Q: How does a nanobody grip a largely helical surface where greasy side chains lie among charged ones that are costly to take out of water? The target is a putative conserved archaeal protein from Coprothermobacter.

Its sequence, possibly a single domain, is: MNSLINENSSKKKVVIVISSGDKQVIMPALNMALKSKRDNLYEDVKVQFFGISQKIAAEDPDVQELISELVKAGISPMACRHISDKFEVTVKLDNLGFDNVQIPIEIAKLVNEGYIPMVF

The starting nanobody is: QVQLVESGGGLVQAGDSLRLSCAASGRLFSKLAMAWFRQAPGKEREFVAAINRNGDDTYYADSVRGRFTISKDNAKNTVNLRMNSLKSEDTAIYYCAAVVKFLDVSDLLPEKMDYWGQGTQVTVSS

Predicted complex (target, then binder):
Amino acid sequence: MNSLINENSSKKKVVIVISSGDKQVIMPALNMALKSKRDNLYEDVKVQFFGISQKIAAEDPDVQELISELVKAGISPMACRHISDKFEVTVKLDNLGFDNVQIPIEIAKLVNEGYIPMVF
Amino acid sequence: QVQLVESGGGLVQAGDSLRLSCAASGRLFSKLAMAWFRQAPGKEREFVAAINRNGDDTYYADSVRGRFTISKDNAKNTVNLRMNSLKSEDTAIYYCAAVVKFLDVSDLLPEKMDYWGQGTQVTVSS
């Protein structure tokens, strides 16, 4: 058995999709993403905010602090541009380190690249 | 994981201009708000100027407003501080600093910065 076979049995890629408006769901999901990145539990960790969670991120200081830790760890969270515009939080999410994108297109790209979605 | 290195300090005469530059290493630069702080002998480090991550919002201490200009070049990973009409009270060590979370002026405190440079001396003589 050679090293290529061993590498093929390695870690998966995940995308953590956060759509909940409940801080008690959002905070553990963000902590899981952060720990997963810091401890290299997956080959790659992506984070997407999609829905009311984008408004919570723009308003809640505890959520914002975890987001800054994600950015420092090398995860740029994504948000849906249309929903950000609708809630009038696009600039604020930009300043928090988000990439405002078309989430339906981005999640499809990630799934086609082998990312496993986890929805919260 | 970000290293900040200032340059451009030196000895100048009152009324002169000087340009400080801060070069950043690492992949995070485009995600960072950038700031300049300064510290005169025997004084606490004080805010001078800041610029948000996109480079389109700038902030200045009252003591430098109208004389200093901050700019950010995300393609070159640099932040600049152009200092015009320098005064003896501008004499200090100038520090480049960076922060990820920047929502308003209350985030422009030394203890809230995530990364610091080593500083560059500016001395203004009469």
């Amino acid at each position: 058995m050679n090293s290529l076979i061993n590498e093929n049995s390695s870690k998966k890629k995940v995308v953590i999709v956060i759509s909940s408006g409940d801080k008690q769901v959002i905070m553990p999901a963000l902590n899981m993403a952060l720990k997963s990145k810091r401890d290299n539990l997956y080959e790659d960790v992506k984070v997407q905010f999609f829905g009311i969670s984008q408004k919570i991120a723009a308003e809640d200081p505890d959520v914002q602090e975890l987001i800054s830790e994600l950015v420092k760890a090398g995860i740029s969270p994504m948000a849906c541009r249309h929903i950000s515009d609708k809630f009038e939080v696009t600039v604020k999410l930009d300043n928090l380190g988000f990439d405002n994108v078309q989430i339906p297109i981005e999640i499809a790209k990630l799934v086609n690249e082998g990312y496993i979605p986890m929805v919260f | 994981q970000v290293q900040l290195v200032e340059s451009g300090g030196g000895l100048v005469q009152a009324g002169d201009s000087l340009r400080l530059s801060c070069a950043a290493s690492g992949r995070l630069f485009s995600k960072l708000a950038m700031a300049w702080f300064r510290q005169a002998p025997g004084k606490e480090r004080e805010f001078v100027a800041a610029i948000n991550r996109n480079g389109d919002d700038t902030y200045y201490a009252d003591s430098v407003r109208g004389r200093f200009t901050i700019s950010k070049d995300n393609a070159k990973n640099t932040v600049n501080l152009r200092m015009n009409s320098l005064k003896s009270e501008d004499t200090a060590i100038y520090y480049c600093a960076a922060v990820v979370k920047f929502l308003d002026v209350s985030d422009l405190l030394p203890e809230k910065m995530d990364y610091w440079g080593q500083g560059t001396q500016v001395t203004v003589s009469s």

A: It has to cover the greasy parts while giving the charges partners. Every structure and outcome here is computed by a prediction model, and none is measured. Numbering is sequential along each chain, with no antibody scheme.

At the start, the binder's CDR1 sets L28 against target V71 and K72, while its K31 reaches target V71, S76, G97 and D99. In CDR2, R53 meets target D94 and G97. In CDR3, V100 lies on target S68, V71 and K72, K101 pairs with target E65, L103 touches target K92 and L96, and D114 pairs with target K72. This design is the current lead until a round improves on it.

Q: Would the V100→M variant be preferred over the current lead for engaging the target?

A: No, the lead is predicted to bind far better. The binder's valine sits against the helix bearing target S68, V71 and K72, and with methionine the model cannot place the nanobody reliably. Both are hydrophobic, so the likely issue is shape: a short, branched side chain may fit where a longer one crowds the helix.

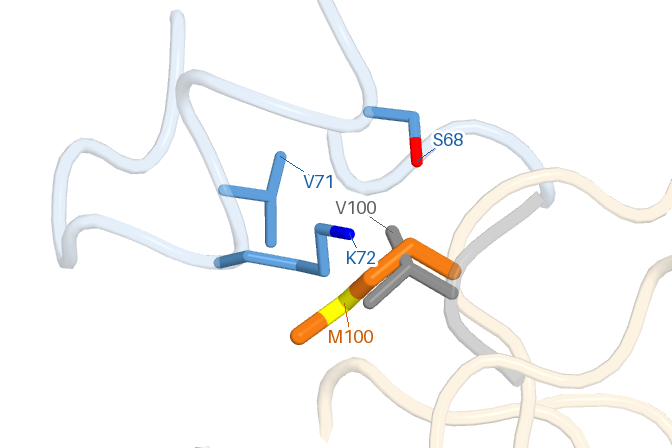
V100→M beside target S68, V71 and K72, with the old side chain in gray, the new one in orange and the target's residues in blue. The close-ups each come from a single predicted structure, whose polar contacts are dashed; the text goes by what most predictions agree on, which may be fewer bonds.

Q: Would L28→Y, in CDR1, leave the nanobody binding any differently?

A: Yes, much more weakly, by prediction. Leucine offers a nonpolar surface to target V71 and K72, whereas the tyrosine variant has no dependable binding arrangement. The larger, more polar ring may be awkward in this design, though there are no new contacts to confirm that.

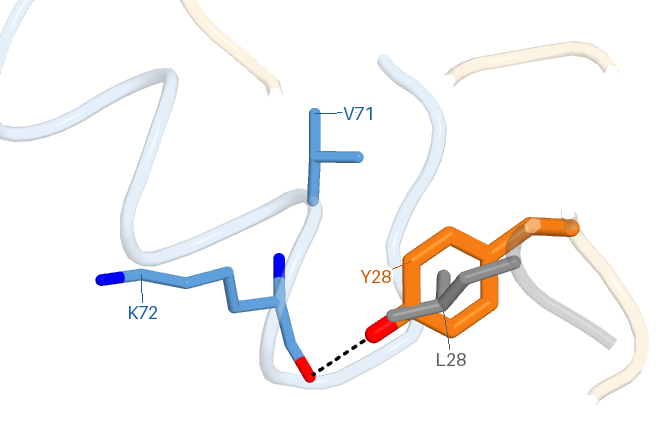
L28→Y with target V71 and K72.

Q: Is binding preserved with L103→E and D114→S together in CDR3?

A: No, it is predicted to fall sharply, and the complex becomes uncertain. The first substitution puts a charge where leucine touches target K92 and L96. The second removes the acid that forms a salt bridge with target K72. Either could be costly, and this round cannot separate them.

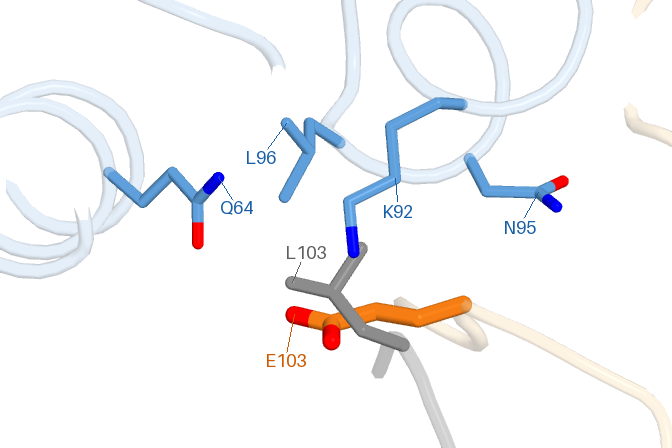
L103→E with target Q64, K92, N95 and L96.

Q: Would a variant with N54→Y in CDR2 and L103→I in CDR3 be preferred?

A: No, neither it nor the lead is predicted to bind appreciably better. The binder's N54 only grazes target D94, while tyrosine lies against it and makes a hydrogen bond. Isoleucine keeps target L96 but loses K92. Elsewhere, the binder's K31 settles against target G97, L28 leaves target K72, and R53 stops resting on target D94 and G97. Gains and losses may cancel, and neither substitution is kept.

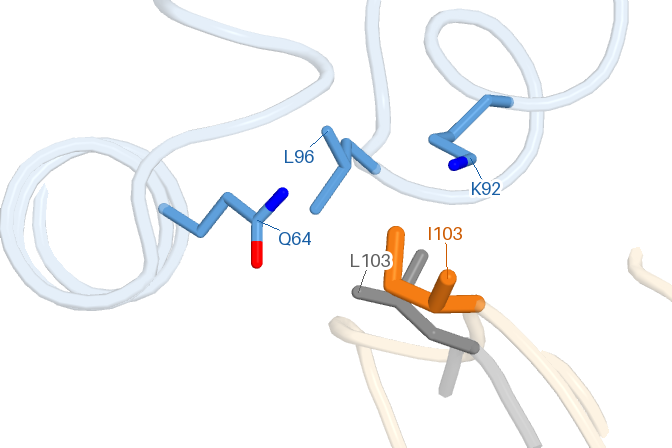
L103→I with target Q64, K92 and L96.

Q: Would F102→L, in CDR3, change how the nanobody binds?

A: Yes, it is predicted to bind more strongly, and this becomes the current lead. Phenylalanine hardly reaches target N95, but with leucine the backbones of the two residues form a hydrogen bond. The binder's N52 also gains a hydrogen bond to N95 and L103 comes to rest on it, although R53 loses its contact with target G97 and V100 with target K72. Since the new bond at 102 uses the backbone, the smaller side chain probably helps by letting the loop settle against the target.

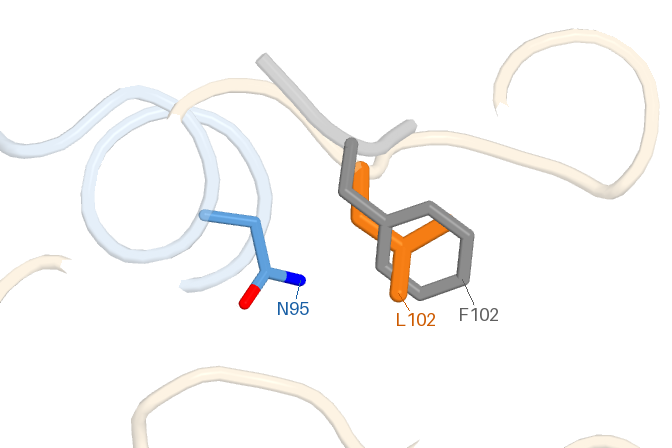
F102→L with target N95.

Q: Is binding preserved when K101→M is made on that lead?

A: No, the prediction is a large loss, with no well-defined complex. In this lead the binder's K101 lies against target L96. Methionine could offer similar nonpolar contact, so the result suggests that lysine's charged tip matters too, although the contact with L96 alone does not explain why.

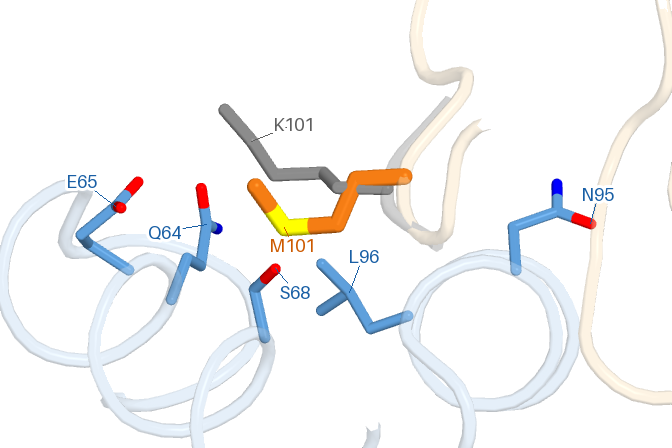
K101→M with target Q64, E65, S68, N95 and L96.

Q: Would Y115→N, at the end of CDR3, be preferred over the current lead?

A: No, the lead is expected to bind far better. The binder's tyrosine rests against target K72, while asparagine makes no lasting contact with the target. The backbone hydrogen bond between binder L102 and target N95 also disappears. The ring may both cover the lysine's hydrocarbon stem and help hold CDR3 in shape.

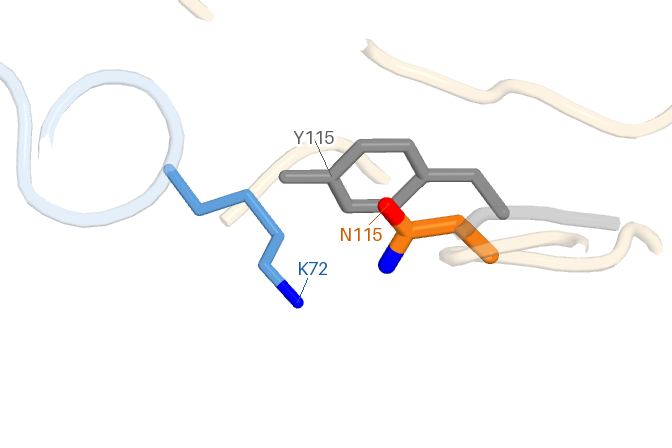
Y115→N with target K72.

Q: Would Y115→V leave binding any different?

A: Yes, far weaker in the prediction, and the model no longer settles on a placement. Valine is nonpolar but lacks the reach and flat face that tyrosine presents to target K72. Hydrophobic character alone appears insufficient here.

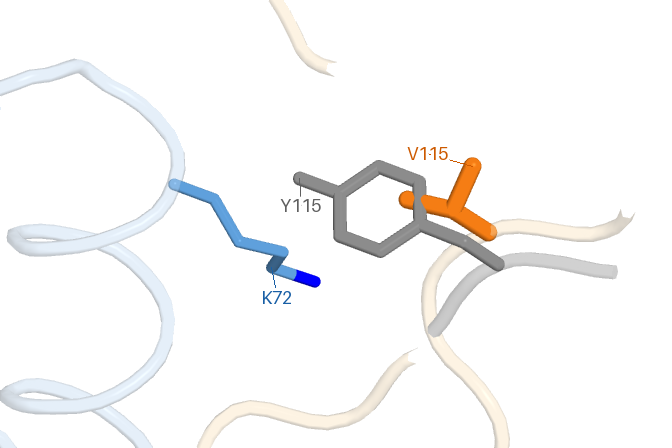
Y115→V with target K72.

Q: Is binding preserved with L103→F?

A: Preserved and greatly improved, according to the model, so this is now the current lead, with L102 retained. Leucine touches target K92, N95 and L96, and phenylalanine keeps these while extending to Q64. The binder's K101 gains a hydrogen bond to Q64 as well, and R53 returns to target G97. The broader ring seems to fill this patch more completely, covering L96 and the carbon portions of its polar neighbors.

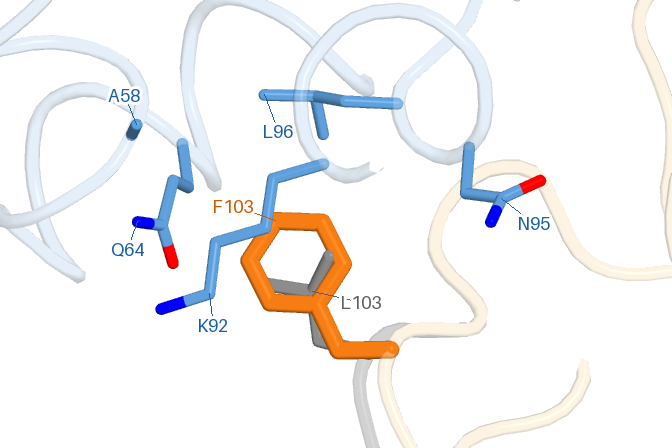
L103→F with target A58, Q64, K92, N95 and L96.

Q: Would K101→V be preferred over this lead?

A: No, the lead is far ahead in predicted binding, and the variant has no trustworthy docked position. The binder's lysine now lies along target L96 and hydrogen-bonds to target Q64, a bond valine's side chain cannot make. With methionine also faring poorly, the position appears to need both length and a polar end.

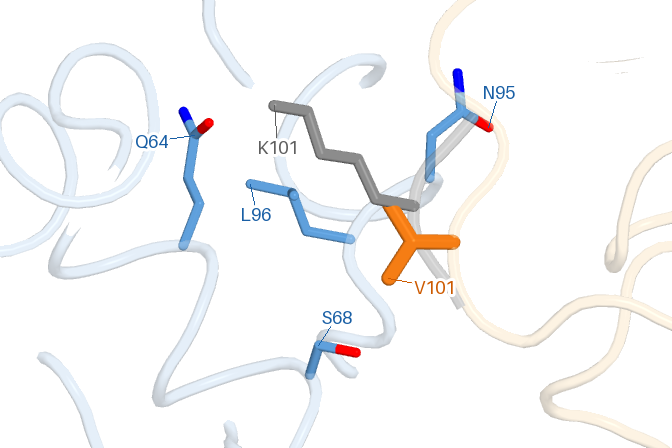
K101→V with target Q64, S68, N95 and L96.

Q: Would F103→I make any difference to binding?

A: Yes, the computed binding is much weaker. Isoleucine holds on to target K92 and L96 but gives up Q64 and N95. The binder's K101 loses its bond to Q64 and R53 leaves target G97, and a new hydrogen bond from binder N54 to target D94 does not make up for it. Isoleucine looks tolerable in the earlier paired round, but there it replaces leucine. Against phenylalanine, it apparently covers too little.

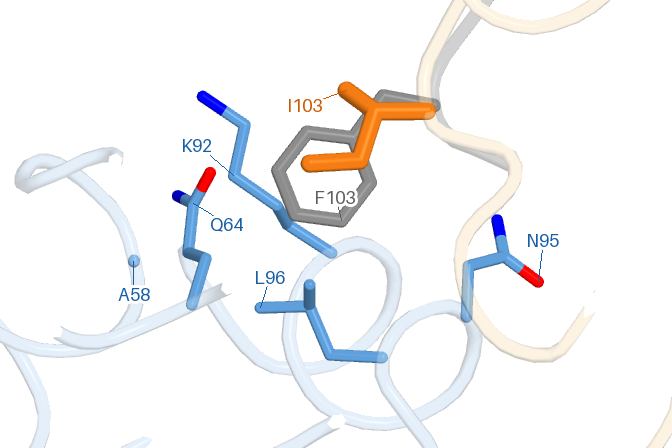
F103→I with target A58, Q64, K92, N95 and L96.

Q: Is binding preserved with K31→R in CDR1 and D114→Y in CDR3?

A: No, it is predicted to drop steeply, leaving the bound arrangement unresolved. The binder's K31 touches target V71, hydrogen-bonds to S76 and forms a salt bridge with D99. Arginine keeps the charge but has a bulkier tip. Tyrosine at 114 gives up the salt bridge with target K72. Both variants lacking D114 fare badly, but each has another substitution, so the cause stays open.

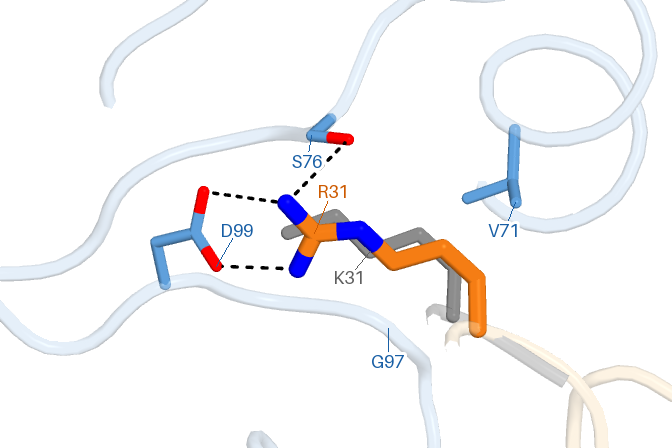
K31→R with target V71, S76, G97 and D99.

Q: Would Y115→E be preferred for engaging the target?

A: No, the model strongly favors the lead. An acid near target K72 might seem a natural partner, yet glutamate forms no persistent contact and the tyrosine's packing is gone. The binder's R53 gains a salt bridge with target D94 and N54 a hydrogen bond to it, without rescuing the design. Taken with asparagine and valine, this points to a need for the ring.

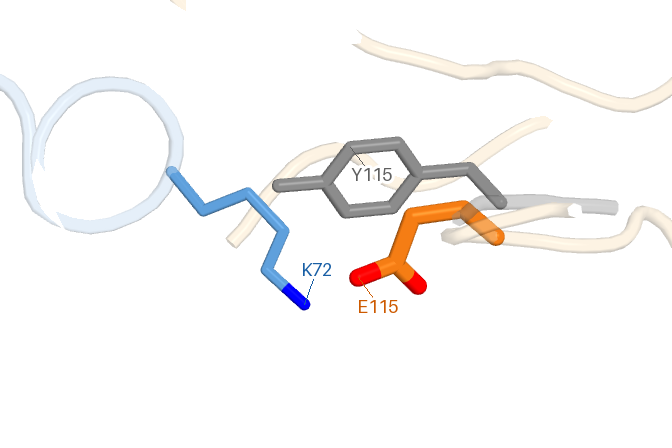
Y115→E with target K72.

Q: Would N54→R in CDR2, together with E111→D in CDR3, alter binding?

A: Yes, predicted binding is stronger, and both substitutions join the current lead. Where asparagine only brushes target D94, arginine lies against it and forms a salt bridge. The binder's neighboring R53 does the same, surrounding the acid with positive charge. Position 111 has no stable target contact with either side chain. Arginine is therefore the likelier contributor, but no variant isolates it.

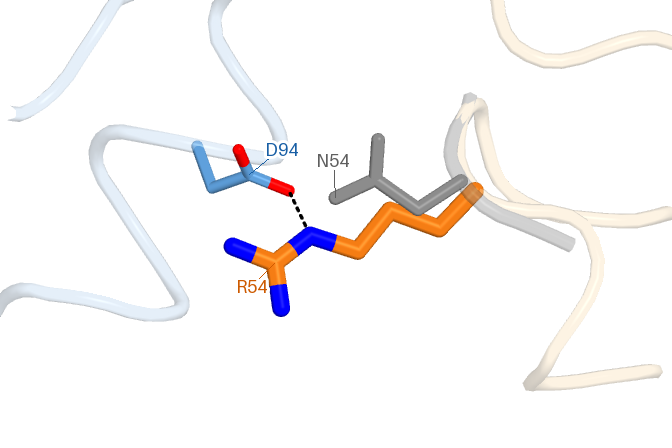
N54→R with target D94.

Q: Is binding preserved with L28→Y in CDR1 and R53→S in CDR2?

A: No, a large reduction is predicted, so the lead stands. The binder's L28 touches target K72, and tyrosine adds contact with V71 and a hydrogen bond to the K72 backbone, so the ring can be accommodated here. Meanwhile, R53 forms salt bridges with target D94 and D99 and hydrogen bonds to the backbones of D94 and F98, whereas serine merely skims D94 and N95. Losing that network is a plausible cause, but L28→Y is also unfavorable alone in the starting design, so the blame cannot be assigned.

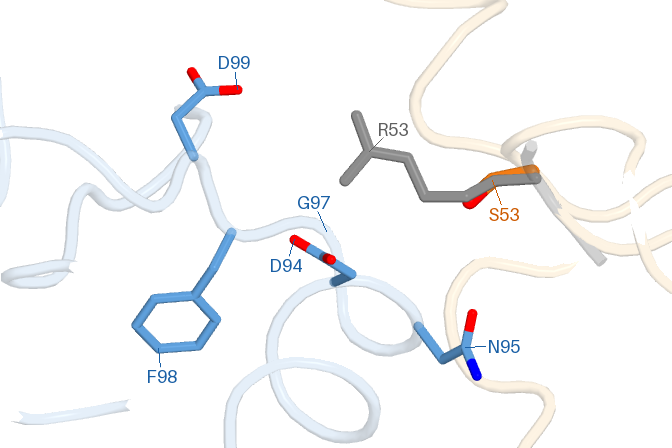
R53→S with target D94, N95, G97, F98 and D99.

Q: Which design comes out best overall?

A: The one carrying N54→R, F102→L, L103→F and E111→D. It is predicted to bind far better than the start, and its interface is modelled with confidence.

Its sequence is: QVQLVESGGGLVQAGDSLRLSCAASGRLFSKLAMAWFRQAPGKEREFVAAINRRGDDTYYADSVRGRFTISKDNAKNTVNLRMNSLKSEDTAIYYCAAVVKLFDVSDLLPDKMDYWGQGTQVTVSS

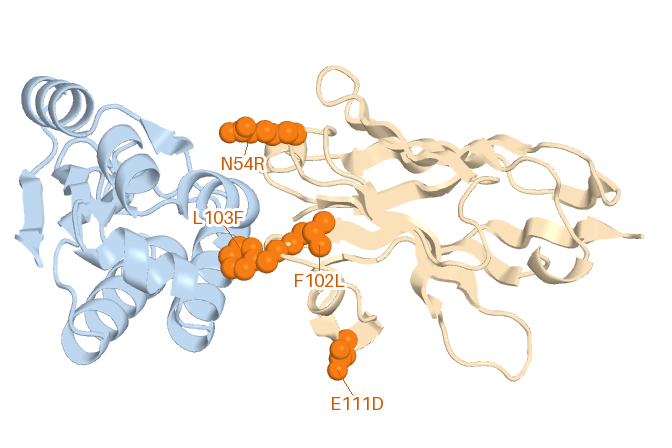
The final complex, with the target in pale blue, the binder in pale orange and the side chains that differ from the start as orange spheres.

Q: What does this target want from a binder?

A: The predictions favor a closely fitted CDR3 supported by complementary charges. On the binder, that means an aromatic ring at 103 across target Q64, K92, N95 and L96, and leucine rather than phenylalanine at 102, where the backbone meets target N95. It also means compact valine at 100 against target S68 and V71, and lysine at 101 spanning target L96 and Q64.

Target K72 is best served by the binder's Y115 ring, with L28 alongside and D114 supplying an opposite charge. The target's D94 and D99 are met by binder K31, R53 and R54, although the evidence for these basic residues and for D114 comes from contacts and paired substitutions.

The predictions disfavor methionine at 100, purely nonpolar replacements at 101, and giving up the ring at 103 or 115. Tyrosine at 28 brings no predicted advantage in either setting, even when it adds contacts.